Antibody Fv variants against zebrafish TBCC domain-containing protein 1

Target, TBCC domain-containing protein 1 (tbccd1) from Danio rerio: PPGSRLVLMSQVCKQTLAKDSEKLNDVNIKLHRCSEAFIYLLSPLWSVTLDKCRNSTLVLGPVRTSVHIQSCENVRVVCVAGRLTIGGSFNCTIHSLTPTRPLLLPGNASLTLGPFHTQYPTLEDHMASAGLAVVPNLWNQPLLFGV

Starting Fv, numbered sequentially along each chain: VH: QVQLVQSGAEVKKPGASVKVSCKASGYTFTSYAMNWMRQAPGQGLEWMGWIIPILGIATYADKFQGRVTFTLDTSISTAYMELSRLRSDDTAVYYCARDYGLTWEFDYWGQGTLVTVSS VL: DVVMTQSPLSLPVTLGQPASISCRSSQSLVHSDGNTYLHWYLQKPGQSPQLLIYKVSNRDSGVPDRFSGSGSGTDFTLKISRVEAEDVGVYYCMQGTYYPYTFGQGTKLEIK

In silico complex, binder last:
């Protein structure tokens, strides 16, 4: 069933990981302690958590529920997501399309938010699969909590 | 049909800069990474780095950090490599190559651009 | 950096005879995804490199079946069952598992 599986990608270091397989459809992804990595997960996903990643670039297919970025440093993320939450992160750049206000938790510094700017052949189909095909983009309207 | 066509040969003096172009056709330019390699005369191949069109992000091998810049013009499907503060040991043929599916399988290469640096 | 070491560096071969090229990496090339990103390229005289074999043993489109690749971990081999005149050039192994990506020194194949 959708959202019932978790895939953990831990300590991916100095590697490029590219997946566009239907086997990742509606999967929860956790990226943990990845460093100097380039990670492309070009499938419609259920949720994504980035935890303690550094010096890395992530390009995600549309994420139905949420992208949560915590305790990351020097990370660039490109995503379409239902919700976006960022906490405890330093010198990160997030380019997003999200119909909810990005939630900024305590502990962030030197964050750059920008609009989603990406293309790949199946993107529109993936956005439809994630329920994000025709939604407003609120990337520039973050909500600060506890700051 | 996938093609990568590079700009012509260049002769430069030490301290100058060179900018090599790589025009792509026959595929969706923004869906693939563009890699740059070089080959000194009589020597093997050396990877210089890559650029991701989606983000405009370039990654450079440490040896070239600070001297090389990769850029793109997506409106004309063209990638550029600029190398500054040229030295005589930068004399080489410079190649662009497409990265299929971001798996480092360089399936199409440009014809090469000879850059000669002489005093 | 992962060091890729080829042997021999020069390979004179009689037309129609087999040839074998060895490539060894300084560390395992098995990626976290389970794949081994070891590739072989041929650079014919005066030409740019062309992909022959990807991921150890898969022939690229249009590559004759006389070319085969094998190996695992740190030790890899490219074989040509019957060398033809068009096979002359420099063969490179290359690893794409670990940044920065690196090539072997090249093996120059010549007809005796």

All structures and outcomes here come from computation, not from experiment.

Variant 1 makes heavy-chain S31→R in CDR-H1 and L102→F in CDR-H3. It outperforms the start in silico and becomes the working design. The start has no reliable placement on the target, whereas R31 now rests on target P121 and F102 on target A18 and Y40. A flat ring plausibly suits that nonpolar strand surface, though neither swap is tested alone.

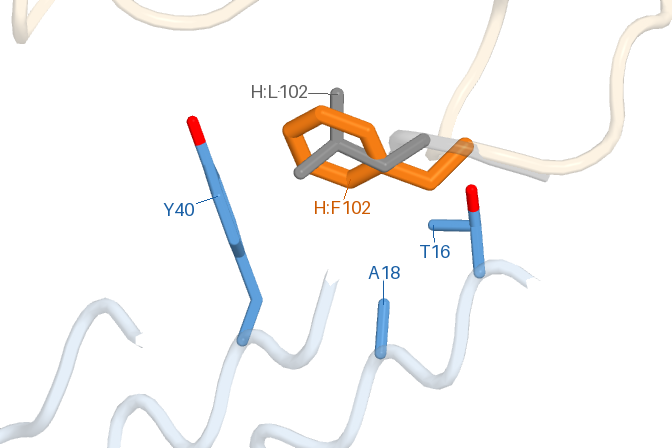
Heavy-chain L102→F beside target T16, A18 and Y40, with the old side chain gray, the new one orange and target residues blue. Only one of the repeated predictions is pictured each time, with dashes for its possible hydrogen bonds; a bond that most other predictions lack is treated as absent in the text.

Variant 2 combines heavy-chain W50→F, I54→Y and I57→Y in CDR-H2, heavy-chain F102→L, and light-chain V30→Y in CDR-L1. It comes out behind in the prediction and is dropped. Beforehand, W50 lies against target F38 and I54 against target Y120, while I57 and V30 only graze the target. Afterward the placement is uncertain. Shrinking W50 and removing the F102 ring may cost packing, but no single swap can be blamed.

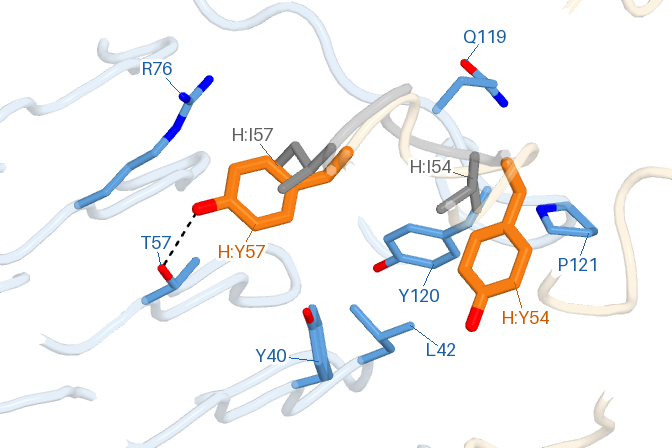
Heavy-chain I54→Y and I57→Y near target Y40, R76 and Y120, with the old binder overlaid on the new pose.

Variant 3, heavy-chain I52→N and A58→T in CDR-H2, draws level in the prediction and is not kept. I52 packs against target F38 and Y40, but the polar N52 only brushes Y40. T58 gains a faint touch on F38, and heavy-chain L55 loses target V59. The I52 packing appears dispensable.

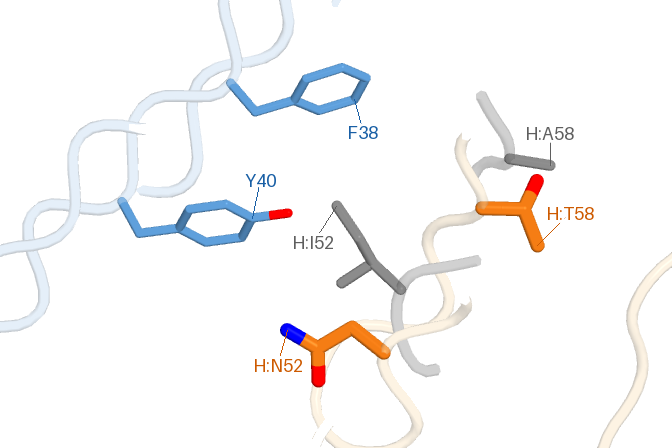
Heavy-chain I52→N and A58→T beside target F38 and Y40.

Variant 4 carries heavy-chain I52→S, L55→F and A58→T, all in CDR-H2. It ties in silico, so the working design stays. The small S52 gives up target F38 and Y40, and T58 skims F38. F55 keeps leucine's contact with target V59 and adds T118, so gain and loss may cancel.

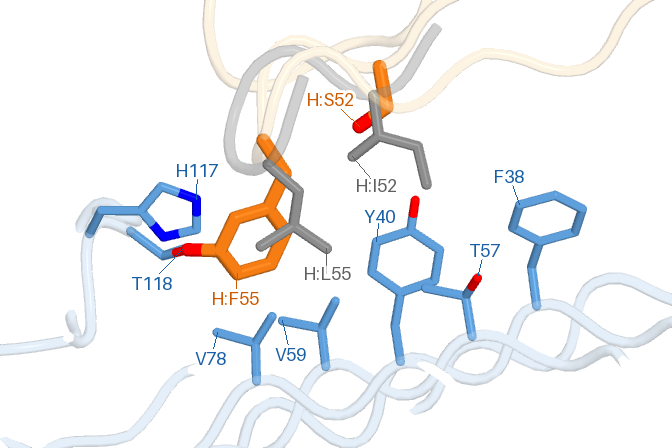
Heavy-chain L55→F and I52→S with target F38, Y40, V59 and T118.

Variant 5 is the single swap heavy-chain I54→N. The prediction hardly moves, and I54 stays. Nonpolar contact with target Y120 gives way to packing on target Q119 and a hydrogen bond to its backbone, apparently an even trade.

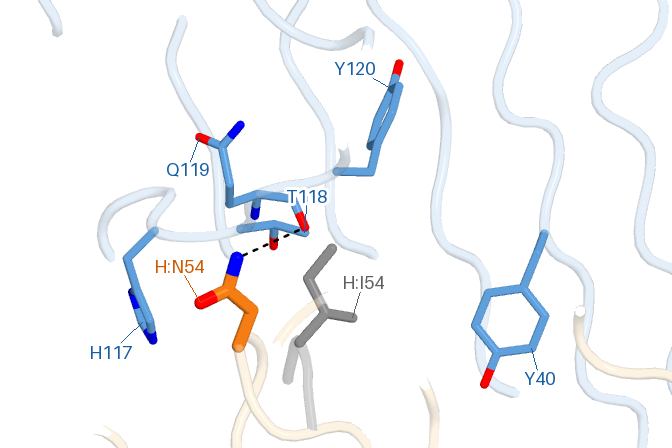
Heavy-chain I54→N near target T118, Q119 and Y120.

Variant 6 pairs heavy-chain I52→N with I57→E. It performs on a par in silico and is set aside. N52 loses target F38 but hydrogen-bonds to Y40, and E57 forms a salt bridge with target R76, which isoleucine only grazes. Light-chain D33 also gains a salt bridge, to target K19. The contacts do not explain why these additions bring no benefit.

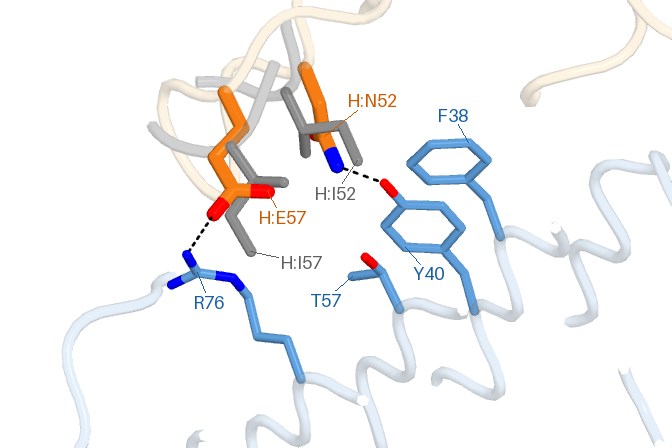
Heavy-chain I57→E and I52→N with target F38, Y40 and R76.

Variant 7 makes heavy-chain I52→S, L55→F, A58→E and T59→K in CDR-H2, plus light-chain N35→K in CDR-L1. It comes out ahead in the prediction, and all five swaps carry forward. Where leucine meets only target V59, F55 also covers Y40, L42 and T118. S52 loses its packing, E58 brushes target F38, K59 lies on F38 as threonine does, and light-chain position 35 stays out of contact. The hydrogen bond to target T16 passes from light-chain Y101 to Y99. The ring seems suited to this largely hydrophobic patch, but variant 4 also has S52 and F55 and only ties, so the other swaps probably matter.

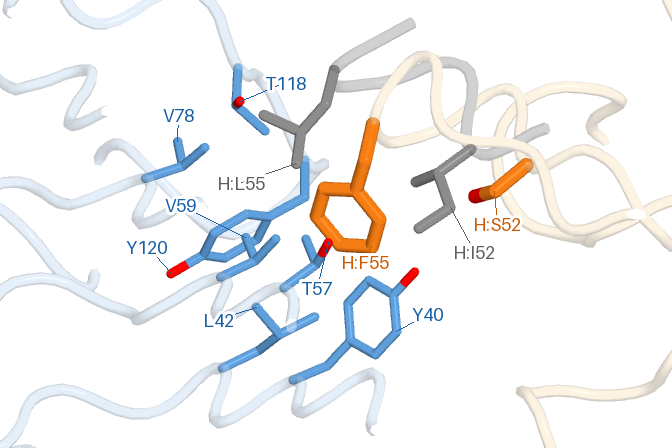
Heavy-chain L55→F and I52→S with target Y40, L42, V59 and T118.

Variant 8 joins heavy-chain F55→V to light-chain H31→L and S32→I in CDR-L1. It underperforms by a wide margin in silico and is discarded. In the working design, H31 sits against target Q15 and L17 and hydrogen-bonds to the T16 backbone, while S32 bonds to Q15 through both backbone and side chain. The variant has no dependable pose, perhaps because leucine and isoleucine side chains cannot form such bonds and valine covers less than F55.

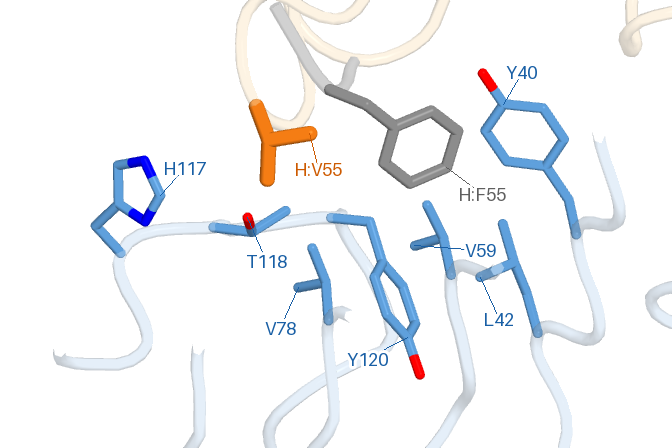
Heavy-chain F55→V among target Y40, L42, V59 and T118.

Variant 9 repeats heavy-chain F55→V, now with light-chain Y99→E in CDR-L3. It holds even in the prediction and is not adopted. V55 keeps target Y40 and T118 but loses L42 and V59. E99 retains only tyrosine's backbone bond to target K14. New hydrogen bonds from light-chain T97 and Y101 to target Q15 and T16 may compensate. Since valine is tolerated here, the CDR-L1 swaps are the likelier cause of variant 8's fall.

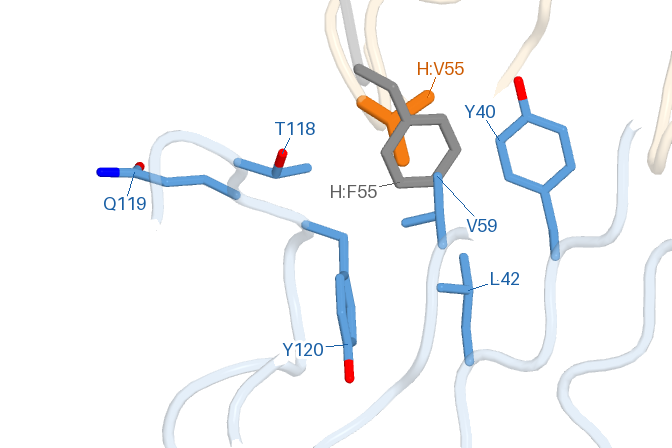
Heavy-chain F55→V with target Y40, V59, T118 and Y120.

Variant 10 introduces heavy-chain I57→T in CDR-H2 with F102→Y and T103→K in CDR-H3. It outperforms the working design in silico and replaces it. Heavy-chain position 57 trades packing on target F38 and target T57 for a hydrogen bond to Y40. Y102 keeps target A18 but loses T16 and Y40, position 103 stays out of contact, and the light-chain T97 backbone bonds to target Q15. Threonine's hydroxyl may be a good partner for Y40, though its effect is not isolated.

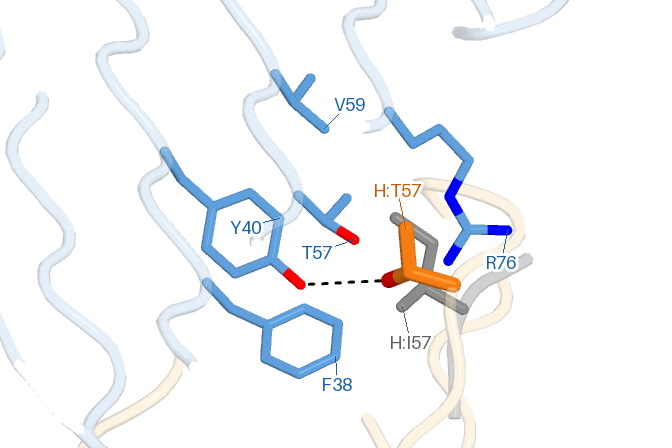
Heavy-chain I57→T beside target F38, Y40 and T57.

Variant 11, heavy-chain Y102→F with light-chain D33→E in CDR-L1, comes out slightly behind in the prediction and is not kept. F102 regains target Y40, and the longer E33 settles against target L17, which aspartate only skims. The light-chain T97 bond to target Q15 disappears, which may offset the added packing.

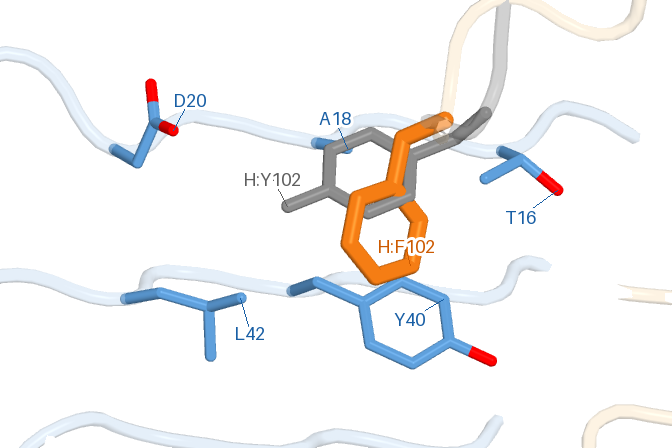
Heavy-chain Y102→F near target A18, Y40 and L42.

Variant 12 couples heavy-chain A33→Y in CDR-H1 with Y102→F. It underperforms in silico, leaving the working design unchanged. Alanine has no stable contact, whereas Y33 hydrogen-bonds to target Y40, and F102 adds target Y40 and L42 to A18. These gains do not explain the result, although a bulky Y33 might crowd neighboring loops.

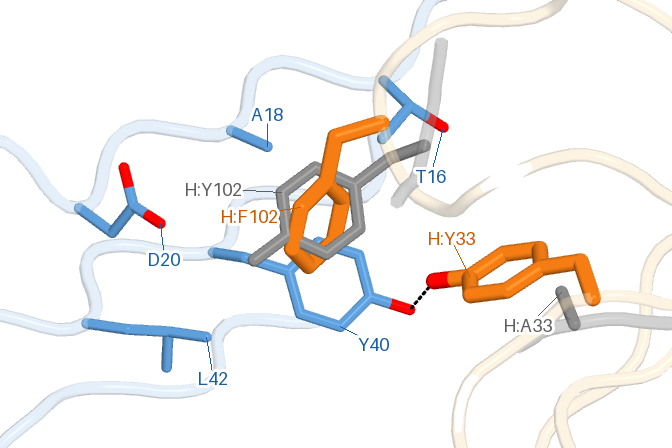
Heavy-chain Y102→F and A33→Y with target A18, Y40 and L42.

Variant 13 makes heavy-chain I54→N, Y102→N and W104→L, plus light-chain S32→E. The prediction puts it far behind, and it is dropped. The original residues meet target Y120, A18, T16 and Q15, respectively, but the variant cannot be placed reliably. N54 alone is neutral in variant 5, so suspicion falls on losing the two CDR-H3 rings or replacing serine with a longer, charged side chain.

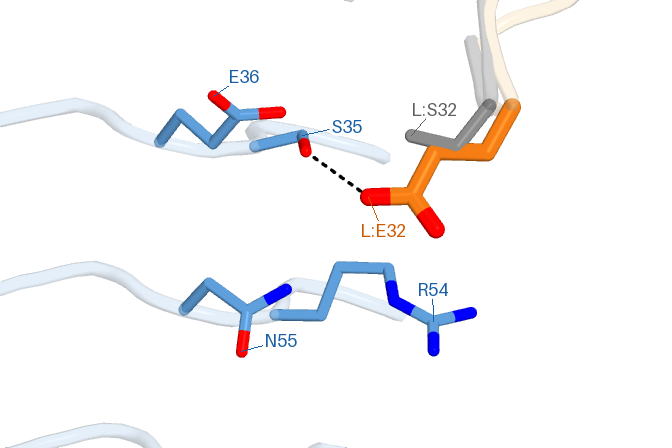
Light-chain S32→E near target S35, E36, R54 and N55, with the old binder overlaid on the new pose.

Variant 14 brings heavy-chain T30→S, A33→V and N35→H in CDR-H1, G56→D in CDR-H2, and Y102→F. It comes out ahead in the prediction and becomes the working design. F102 spreads over target T16, A18 and Y40, where tyrosine meets only A18. The three CDR-H1 positions make no lasting contact before or after, and D56 loses glycine's faint touch on target R76. Because F102 also appears in variants 11 and 12, the gain probably depends on the accompanying swaps, perhaps through loop shape.

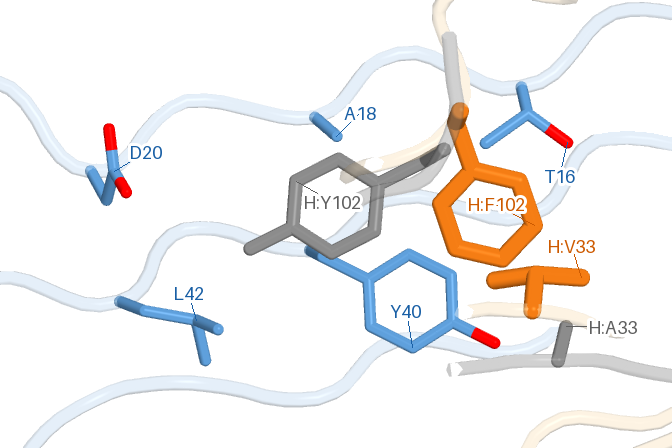
Heavy-chain Y102→F and A33→V with target T16, A18 and Y40.

Variant 15, heavy-chain H35→N and E58→D, matches the working design in silico and is not adopted. Position 35 stays off the target, and either acid at 58 merely brushes target F38. H35 therefore seems unnecessary for the preceding gain.

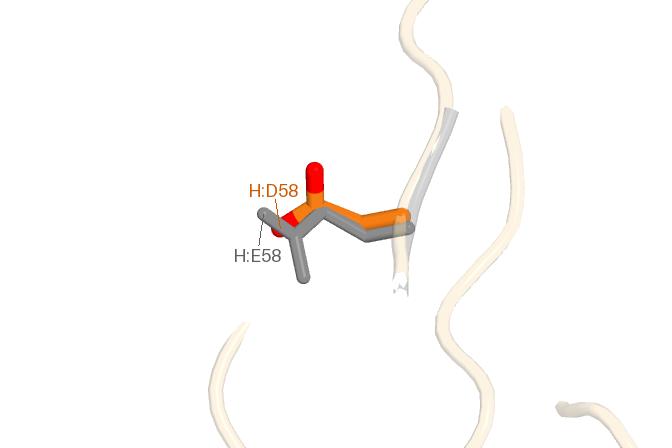
Heavy-chain E58→D, with no target residue close enough to draw.

The best design overall is variant 14, which builds on variants 1, 7 and 10. It far outperforms the start in silico, and its interface is predicted with moderate confidence.

Final Fv: VH: QVQLVQSGAEVKKPGASVKVSCKASGYTFSRYVMHWMRQAPGQGLEWMGWISPIFDTEKYADKFQGRVTFTLDTSISTAYMELSRLRSDDTAVYYCARDYGFKWEFDYWGQGTLVTVSS VL: DVVMTQSPLSLPVTLGQPASISCRSSQSLVHSDGKTYLHWYLQKPGQSPQLLIYKVSNRDSGVPDRFSGSGSGTDFTLKISRVEAEDVGVYYCMQGTYYPYTFGQGTKLEIK

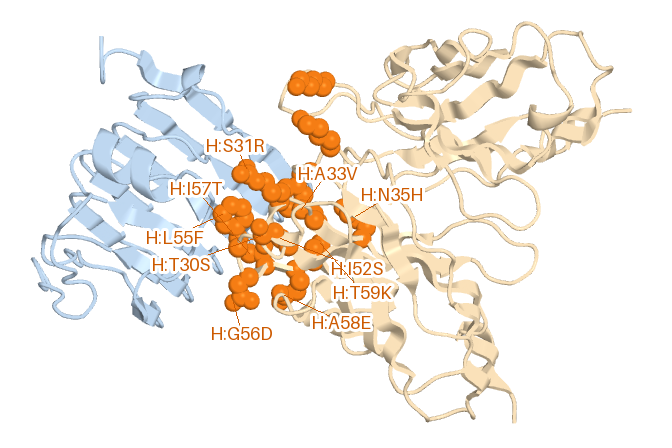
The whole final complex, with the target pale blue, the binder pale orange and side chains that differ from the start as orange spheres.

Against this target, the predictions favor aromatic heavy-chain side chains over the strands: W50 on target F38, F55 across Y40, L42, V59 and the adjoining T118 and Y120, F102 on T16, A18 and Y40, and W104 on T16. Valine at 55 and tyrosine at 102 are tolerated in some combinations. Around these rings, the favored heavy chain has a small hydroxyl at 57 bonding to target Y40, with the long R31 and K59 resting on target P121 and F38.

On the light chain, the predictions favor polar H31 and S32 hydrogen-bonding to target T16 and Q15, with light-chain T97, Y98 and Y99 lining target K14 to T16. They disfavor combinations that put aliphatic residues at light-chain 31 and 32 or glutamate at 32, strip the rings from heavy-chain 102 and 104, or place tyrosine at heavy-chain 33. Most of these preferences are inferred from grouped swaps, and an added salt bridge or hydrogen bond does not by itself ensure a better prediction.